Q: Which surface of the target does this binder cover? The target is a bacterial DUF1499 domain-containing protein, possibly one domain of a longer chain, and the binder is a 63-residue minibinder.
Target sequence: MLNACSGERPVLGVKDGLLTACPSSPNCVSSFAADERHGIAALAFRDDAEAAFSRLERVLRTRDDTRIVEKREGYLRVELRTTLFVDDGEFLLDRERQAIQVRSASRVGYSDLGKNRRRLEEIRRGFEAEAPSRGAGASGRDR
Starting binder sequence: MLEELKNLLELARERKISPAEFNKRFFKIWDKFEKAEAEGKKVDVTYDDMYEFYMLAYLIYNQ

The predicted pose of the binder on its target:
Amino acid sequence: MLNACSGERPVLGVKDGLLTACPSSPNCVSSFAADERHGIAALAFRDDAEAAFSRLERVLRTRDDTRIVEKREGYLRVELRTTLFVDDGEFLLDRERQAIQVRSASRVGYSDLGKNRRRLEEIRRGFEAEAPSRGAGASGRDR
Amino acid sequence: MLEELKNLLELARERKISPAEFNKRFFKIWDKFEKAEAEGKKVDVTYDDMYEFYMLAYLIYNQ
Repeated sequence: MLNACSGERPVLGVKDGLLTACPSSPNCVSSFAADERHGIAALAFRDDAEAAFSRLERVLRTRDDTRIVEKREGYLRVELRTTLFVDDGEFLLDRERQAIQVRSASRVGYSDLGKNRRRLEEIRRGFEAEAPSRGAGASGRDR
Repeated sequence: MLEELKNLLELARERKISPAEFNKRFFKIWDKFEKAEAEGKKVDVTYDDMYEFYMLAYLIYNQ
């Protein structure tokens, strides 16, 4: 008996400073992926890294579809729900690059019709809208 | 578009169309949806709806 909607929580996390690679299926995006199908930009920031990561946490907590299920220093894992399905999101603070590395993937299926990418871009917009770093370069910039 | 998707999914549940035929009809609706979204027109489905219908069809055909 097939039970595809029971979606067991996959084993994910950080290994050697990296998030889990995307599988071959197109229902995954990652800022560590080099190919266009799976690639997505990390969440860049210009302020204090800890402040940026806390800001991301606040953005995630405002989303109705998102539940933080794992929180460690510099790492967040979330479940991202629709009515019938759960997707997984991961966020890893990268102080060296002044960015938060991201991964979002469906648990089942082959194509996600761009769902994981669209959701991360929504999160990016929220993260950028809350950023104090607008105009961080004080000299010569006021917009 | 919602009613078209519901009818299409019922055909899949009833095994009255192949996965290939489902895909053909689904992506015709998807193209209309994307065009309407780009033009700012109101539609009765969301991206989430399209996602869930496609994922449900995947489950139907792959048991």

A: It covers a patch built mostly from loops: target residues Thr82 to Phe85 on one side, Ser106 to Leu113 on the other, with Asp87 on a strand and Lys115 and Arg118 on a helix. Phe85, Val108 and Leu113 are greasy, while Asp87, Asp112, Lys115 and Arg118 carry charge. The binder's helix 3 does most of the work. Its Glu52 hydrogen-bonds to Thr82 and to the backbone of Thr83 and Leu84, Tyr51 bonds to Asp87 and Ser106, and Asp48 forms a salt bridge with Lys115. Met55, Leu56 and Leu59 lie against Phe85. From helix 2, Phe26, Phe27 and Trp30 cover Leu113. Both the structures and the verdicts here are computed; nobody has measured binding.

Q: Start with three mutations on helix 3: tyrosine 47 to arginine, tyrosine 54 to lysine and tyrosine 58 to aspartate. How does that design fare?

A: It is expected to be a far weaker binder, so the start stays the best design so far. Tyr47 lies on the target's Arg118, Tyr54 on Ser111 and Leu113, and Tyr58 on Gly109. The variant has no reliable predicted placement, so there are no new contacts to read. Arg47 would put positive charge beside Arg118, a likely problem, but the three mutations can't be separated.

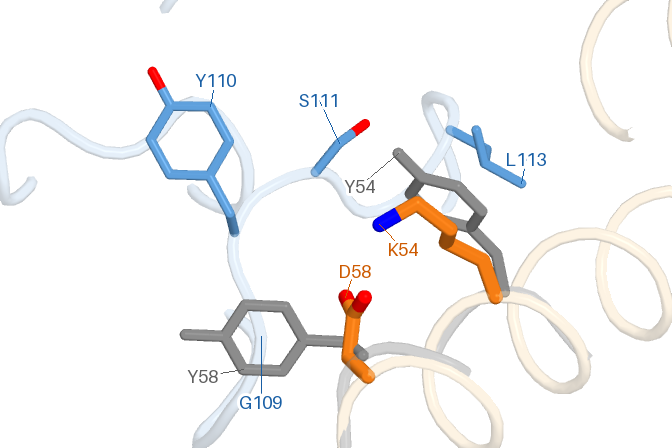
Binder mutations tyrosine 54 to lysine and tyrosine 58 to aspartate (old side chains gray, new ones orange), laid onto the earlier pose near target residues Gly109, Tyr110, Ser111 and Leu113 (blue). Only one of the repeated predictions is pictured each time, with dashes for its possible hydrogen bonds; a bond that most other predictions lack is treated as absent in the text.

Q: What about glutamate 52 to aspartate, also on helix 3?

A: Predicted affinity increases by a large margin, and this becomes the best design so far. Asp52 keeps the hydrogen bonds to Thr82 and to the backbone of Thr83 and Leu84. It still touches Leu84 and Phe85 but gives up its packing on Thr82 and Thr83. The charge is unchanged and the side chain is shorter, so the smaller acid probably suits this spot better.

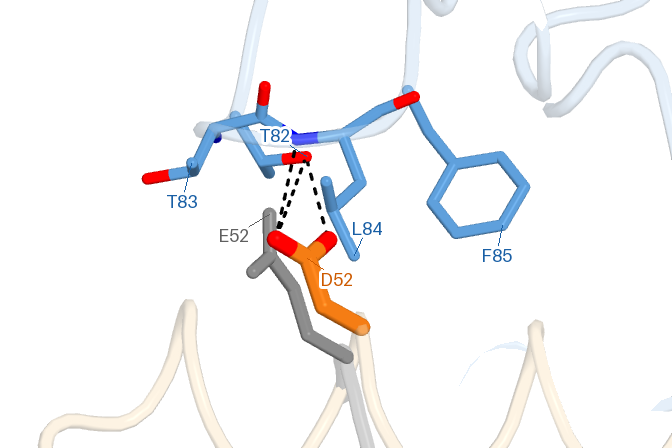
Binder mutation glutamate 52 to aspartate, with target residues Thr82, Thr83, Leu84 and Phe85.

Q: Now tyrosine 51 to glutamate together with methionine 55 to tyrosine?

A: The predicted effect is strongly negative, and the Asp52 design is kept. Tyr51 had touched Thr82, Asp112 and Lys115 and hydrogen-bonded to Asp87 and Ser106; Met55 had rested on Phe85 and Val108. The model finds no dependable pose for the pair. Glu51 would bring negative charge close to Asp87 and Asp112, which may contribute, though this design alone can't assign the blame.

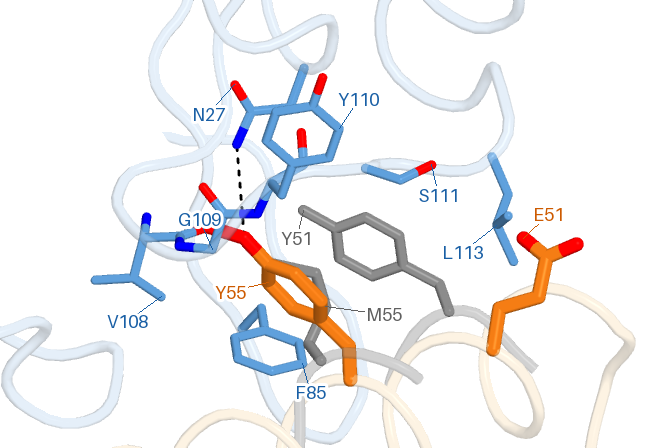
Binder mutations tyrosine 51 to glutamate and methionine 55 to tyrosine, with target residues including Phe85, Val108, Ser111 and Leu113.

Q: And phenylalanine 27 to tyrosine, tyrosine 47 to tryptophan and aspartate 52 to leucine, all at once?

A: This design is inferior by the score, and by a lot, so it is dropped. Phe27 had covered Leu113, Tyr47 had lain on Arg118, and Asp52 had held Thr82 and the backbone of Thr83 and Leu84. No trustworthy pose comes back. Leucine can't make the hydrogen bonds of Asp52, a plausible part of the loss, but three changes arrive together.

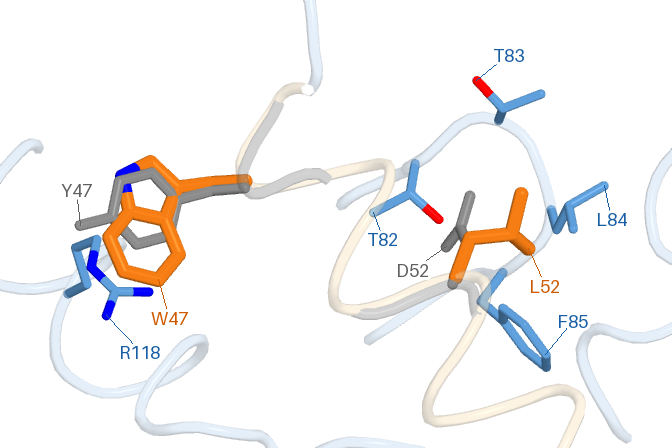
Binder mutations aspartate 52 to leucine and tyrosine 47 to tryptophan, laid onto the earlier pose near target residues Thr82, Thr83, Leu84, Phe85 and Arg118.

Q: What does methionine 55 to tyrosine do by itself?

A: It is predicted to bind more weakly, and the best design so far doesn't change. Tyr55 actually gains contacts: it reaches Phe85, Ser106, Gly109, Asp112 and Lys115 and hydrogen-bonds to Ser106. Its neighbors pay, however. Asp48 loses its salt bridge with Lys115, and Tyr51 trades its hydrogen bond to Asp87 for one to Arg118. The bulkier ring probably disturbs contacts around it.

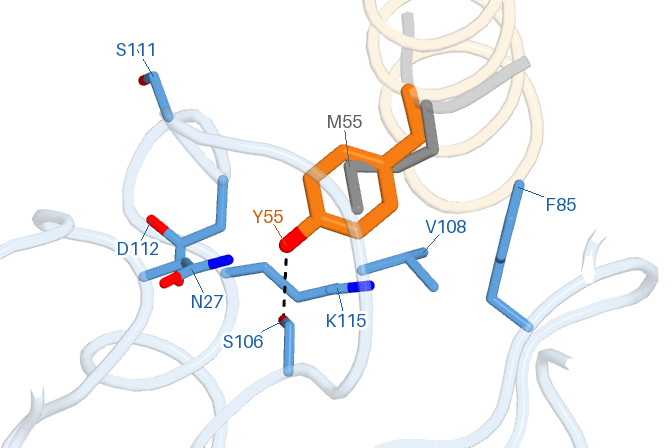
Binder mutation methionine 55 to tyrosine, with target residues including Phe85, Ser106, Val108, Asp112 and Lys115.

Q: Further along helix 3, how about leucine 56 to aspartate with leucine 59 to histidine?

A: Predicted affinity decreases sharply, and neither mutation is carried forward. Leu56 had packed on Leu84 and Phe85, and Leu59 on Phe85. With both replaced, the predicted complex is no longer reliable. Polar side chains are a poor match for such a greasy area, the likely reason, though the two aren't tested apart.

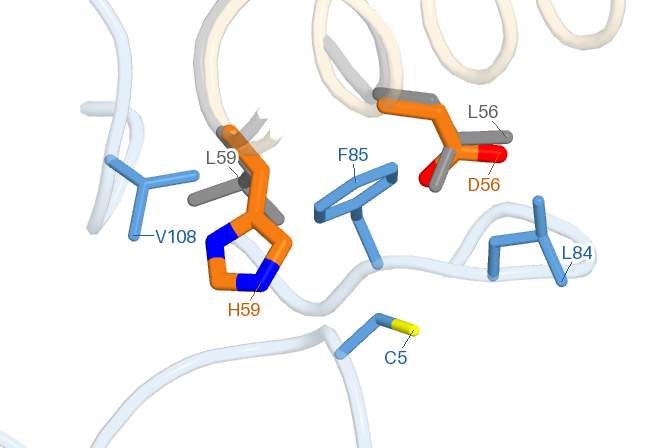
Binder mutations leucine 59 to histidine and leucine 56 to aspartate, laid onto the earlier pose near target residues Cys5, Leu84, Phe85 and Val108.

Q: Return to position 52: aspartate 52 to tyrosine, alone?

A: It is expected to be a weaker binder, and Asp52 stays. Tyr52 only packs on Thr83 and Leu84; the hydrogen bonds to Thr82 and the loop backbone are gone. The binder also shifts on the surface. Tyr47 gains bonds to the backbone of Leu113 and Lys115, while Tyr51 loses those to Asp87 and Ser106. Swapping a small acid for a large ring seems to cost more than it returns.

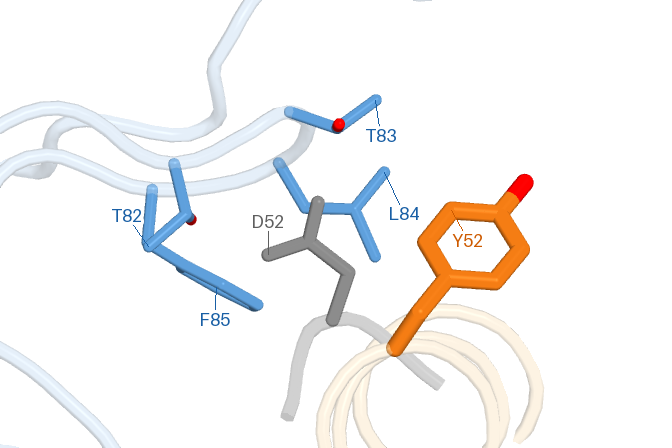
Binder mutation aspartate 52 to tyrosine, with target residues Thr82, Thr83, Leu84 and Phe85.

Q: Next, phenylalanine 26 to tyrosine and tryptophan 30 to phenylalanine on helix 2, plus tyrosine 58 to threonine on helix 3?

A: By the score this design is far inferior, so it is set aside. Tyr26 still covers Leu113, but Phe30 hardly reaches that residue, and Thr58 has almost no contact with Gly109. Smaller side chains at 30 and 58 leave less surface covered, which may explain part of the drop; the share of each mutation is unknown.

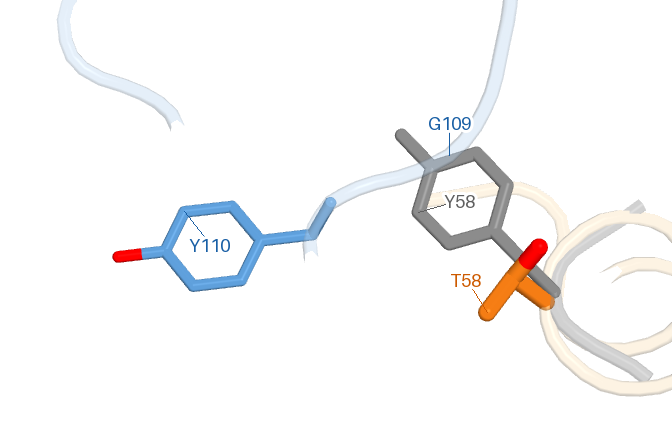
Binder mutation tyrosine 58 to threonine, with target residues Gly109 and Tyr110.

Q: What of asparagine 23 to aspartate with methionine 55 to glutamine?

A: This design is predicted to bind more tightly, and it becomes the best design so far. Residue 23, on helix 2, has no lasting contact with the target before or after. Gln55 keeps Phe85, gives up Val108 and hydrogen-bonds to the backbone of Ser111, while Tyr51 now also packs on Asp87. The new polar contact may help, but the mutations were made together.

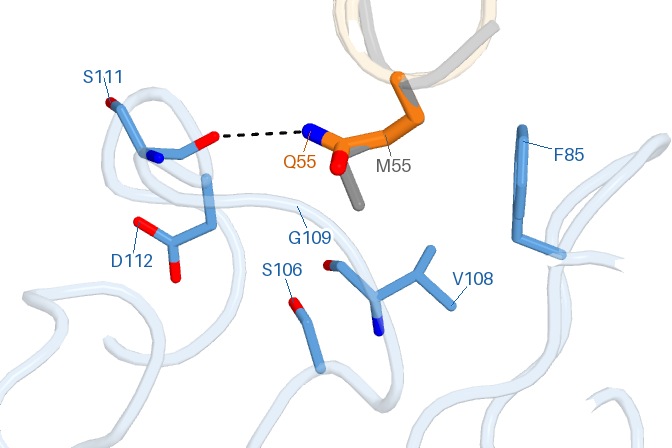
Binder mutation methionine 55 to glutamine, with target residues including Phe85, Val108, Gly109 and Ser111.

Q: And three glutamates on helix 3: tyrosine 51, aspartate 52 and leucine 56, each to glutamate?

A: The predicted effect is severely negative, and the Asp23, Gln55 design remains the best. The model can't settle on a pose, so the earlier contacts of Tyr51, Asp52 and Leu56 have no readable replacements. Extra negative charge near Asp87 and against greasy Leu84 and Phe85 is a likely cause, with no way to divide it among the three.

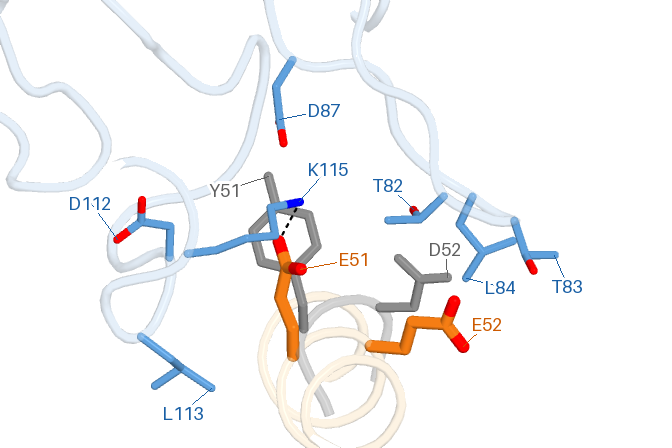
Binder mutations tyrosine 51 to glutamate and aspartate 52 to glutamate, with target residues including Thr82, Asp87, Asp112 and Lys115.

Q: Does glutamine 55 to lysine change the picture?

A: Yes, it is expected to be a weaker binder, and Gln55 is kept. Lys55 packs on Phe85 and Val108 and forms a salt bridge with Asp87, but it loses the hydrogen bond to the backbone of Ser111. On paper that looks like a fair exchange, so the contacts don't really explain the result.

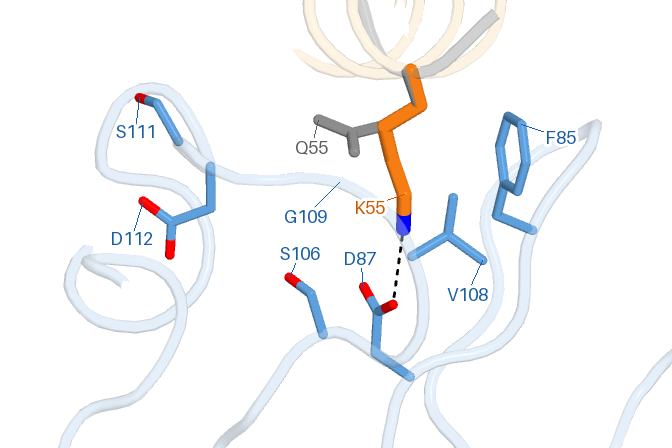
Binder mutation glutamine 55 to lysine, with target residues including Phe85, Asp87, Val108 and Ser111.

Q: What about tyrosine 47 to phenylalanine?

A: Predicted affinity hardly moves, so the best design so far stands unchanged. Tyr47 touches only Arg118, whereas Phe47 packs on Leu113, Lys115 and Arg118, and the binder's Glu37 gains a salt bridge with Arg118. These additions bring no clear predicted gain, and the contacts don't say why.

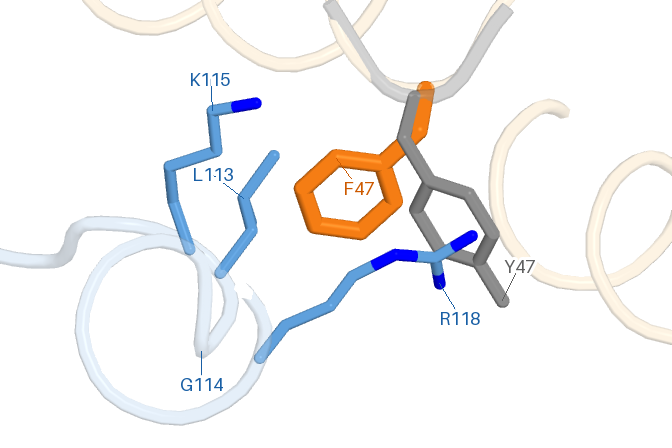
Binder mutation tyrosine 47 to phenylalanine, with target residues Leu113, Gly114, Lys115 and Arg118.

Q: Position 55 again: glutamine 55 to histidine?

A: It is inferior by the score, and Gln55 stays. His55 packs on Phe85 and Val108 and bonds to the backbone of Val108 instead of Ser111, while Tyr51 loses its packing on Asp87. One polar contact replaces another, so the list gives no firm reason for the drop.

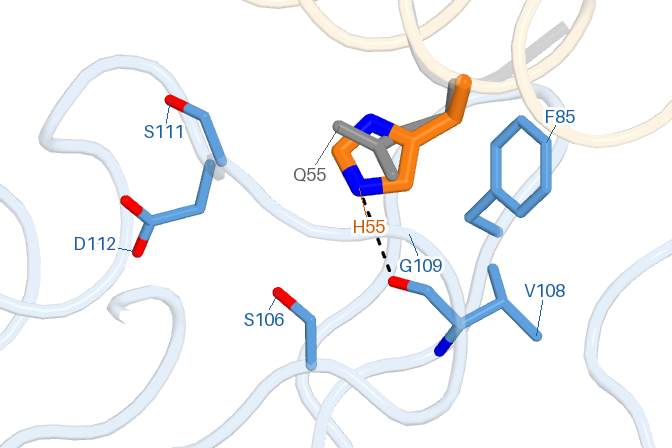
Binder mutation glutamine 55 to histidine, with target residues including Phe85, Val108, Gly109 and Ser111.

Q: How about two valines, glutamine 55 to valine and leucine 56 to valine?

A: The score is about level, and the pair isn't adopted. Val55 packs on Phe85 and Val108 without the hydrogen bond to Ser111; Val56 keeps Phe85 but lets go of Leu84. Tyr51 gains Phe85 and loses Asp87. Greasy side chains suit Phe85, which may offset the lost bond, so that bond doesn't look indispensable.

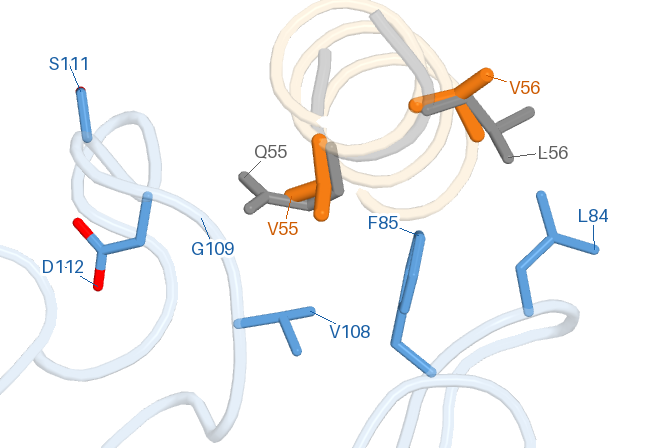
Binder mutations glutamine 55 to valine and leucine 56 to valine, with target residues including Leu84, Phe85, Val108 and Ser111.

Q: Near the end of helix 3, asparagine 62 to histidine?

A: No real change is predicted, and the mutation isn't carried forward. Neither side chain has a steady contact with the target, which fits the flat result.

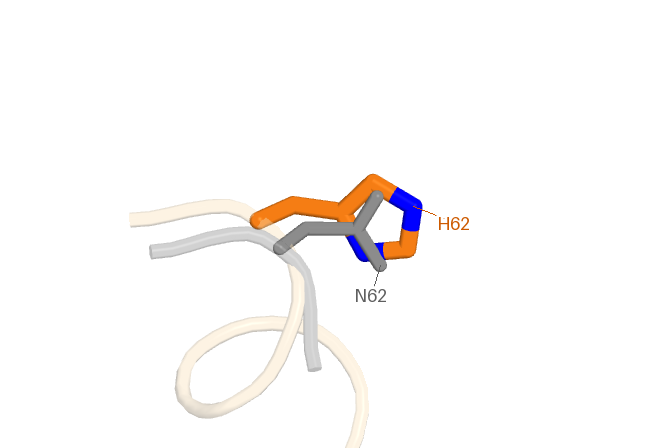
Binder mutation asparagine 62 to histidine, with no target residue close enough to be drawn.

Q: Then aspartate 48 to tryptophan with tyrosine 51 to valine?

A: The two designs are predicted to bind about equally well, so the best design so far is retained. Trp48 loses the salt bridge with Lys115 but spreads over Lys115, Arg118, Arg119 and Glu122. Val51 keeps Asp112 and Lys115, adds Leu113, and loses the bonds to Asp87 and Ser106. Tyr47 picks up bonds to the backbone of Leu113 and Lys115. Gains and losses appear to balance.

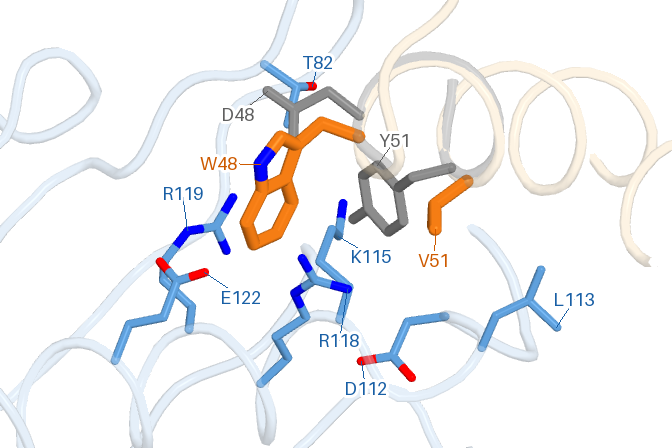
Binder mutations tyrosine 51 to valine and aspartate 48 to tryptophan, with target residues including Asp112, Lys115, Arg118 and Glu122.

Q: And tryptophan 30 to leucine, tyrosine 47 to phenylalanine and tyrosine 58 to tryptophan together?

A: Here the predicted effect is positive, and this becomes the best design so far. Leu30 has only marginal contact with Leu113. Phe47 again covers Leu113, Lys115 and Arg118, with Glu37 bridging to Arg118. Trp58 keeps Gly109 and adds Val108. The larger aromatic surface at 58 may help, but since Phe47 alone made little difference, the gain could come from 30, 58 or the combination.

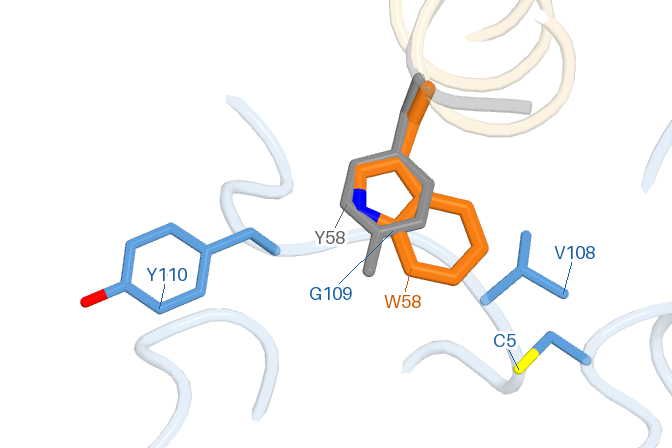
Binder mutation tyrosine 58 to tryptophan, with target residues Cys5, Val108, Gly109 and Tyr110.

Q: Which design ends up on top, and how does it differ from the start?

A: That same design is the overall best, and is predicted to bind far more tightly than the start. It carries Asp23, Leu30, Phe47, Asp52, Gln55 and Trp58, and its modelled interface is confident.
Final binder sequence: MLEELKNLLELARERKISPAEFDKRFFKILDKFEKAEAEGKKVDVTFDDMYDFYQLAWLIYNQ

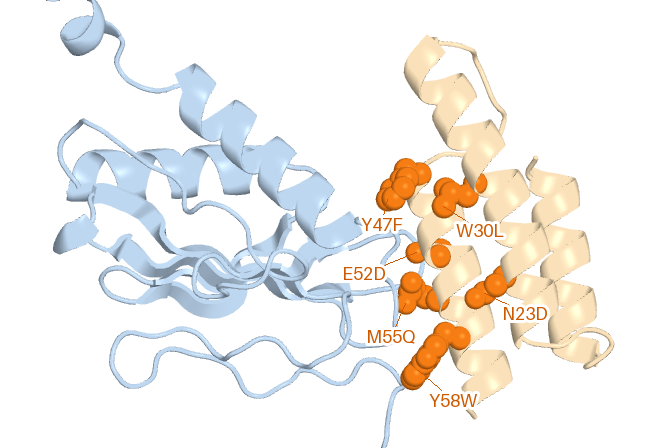
The whole final complex, with the target in pale blue, the binder in pale orange, and the side chains that differ from the start as orange spheres.

Q: So what does this target want from a binder?

A: The predictions favor a helix that sets a short acid against the Thr82 to Leu84 loop and greasy or aromatic side chains around it. Position 52 is the clearest case: aspartate beats both glutamate and tyrosine when changed alone. Leucines at 56 and 59 suit Phe85; valine at 56 is tolerated alongside Val55, while acids at 56 appear only in failing sets. At 55, glutamine is favored over lysine and histidine, and tyrosine did worse than methionine, but valine's level score means no single contact explains the position.

At 47, phenylalanine and tyrosine look equivalent, and arginine beside Arg118 is a doubtful choice. A broad aromatic at 58 looks favorable, though it was never tested alone. Tyr51 makes many contacts, yet valine there is tolerated when Trp48 comes with it. Glutamate at 51 is best avoided near Asp87: adding it to Tyr55 turned a weaker prediction into a far weaker one. On helix 2, Phe26 and Phe27 cover Leu113, but their replacements were only tried in groups, so their importance is still unsettled.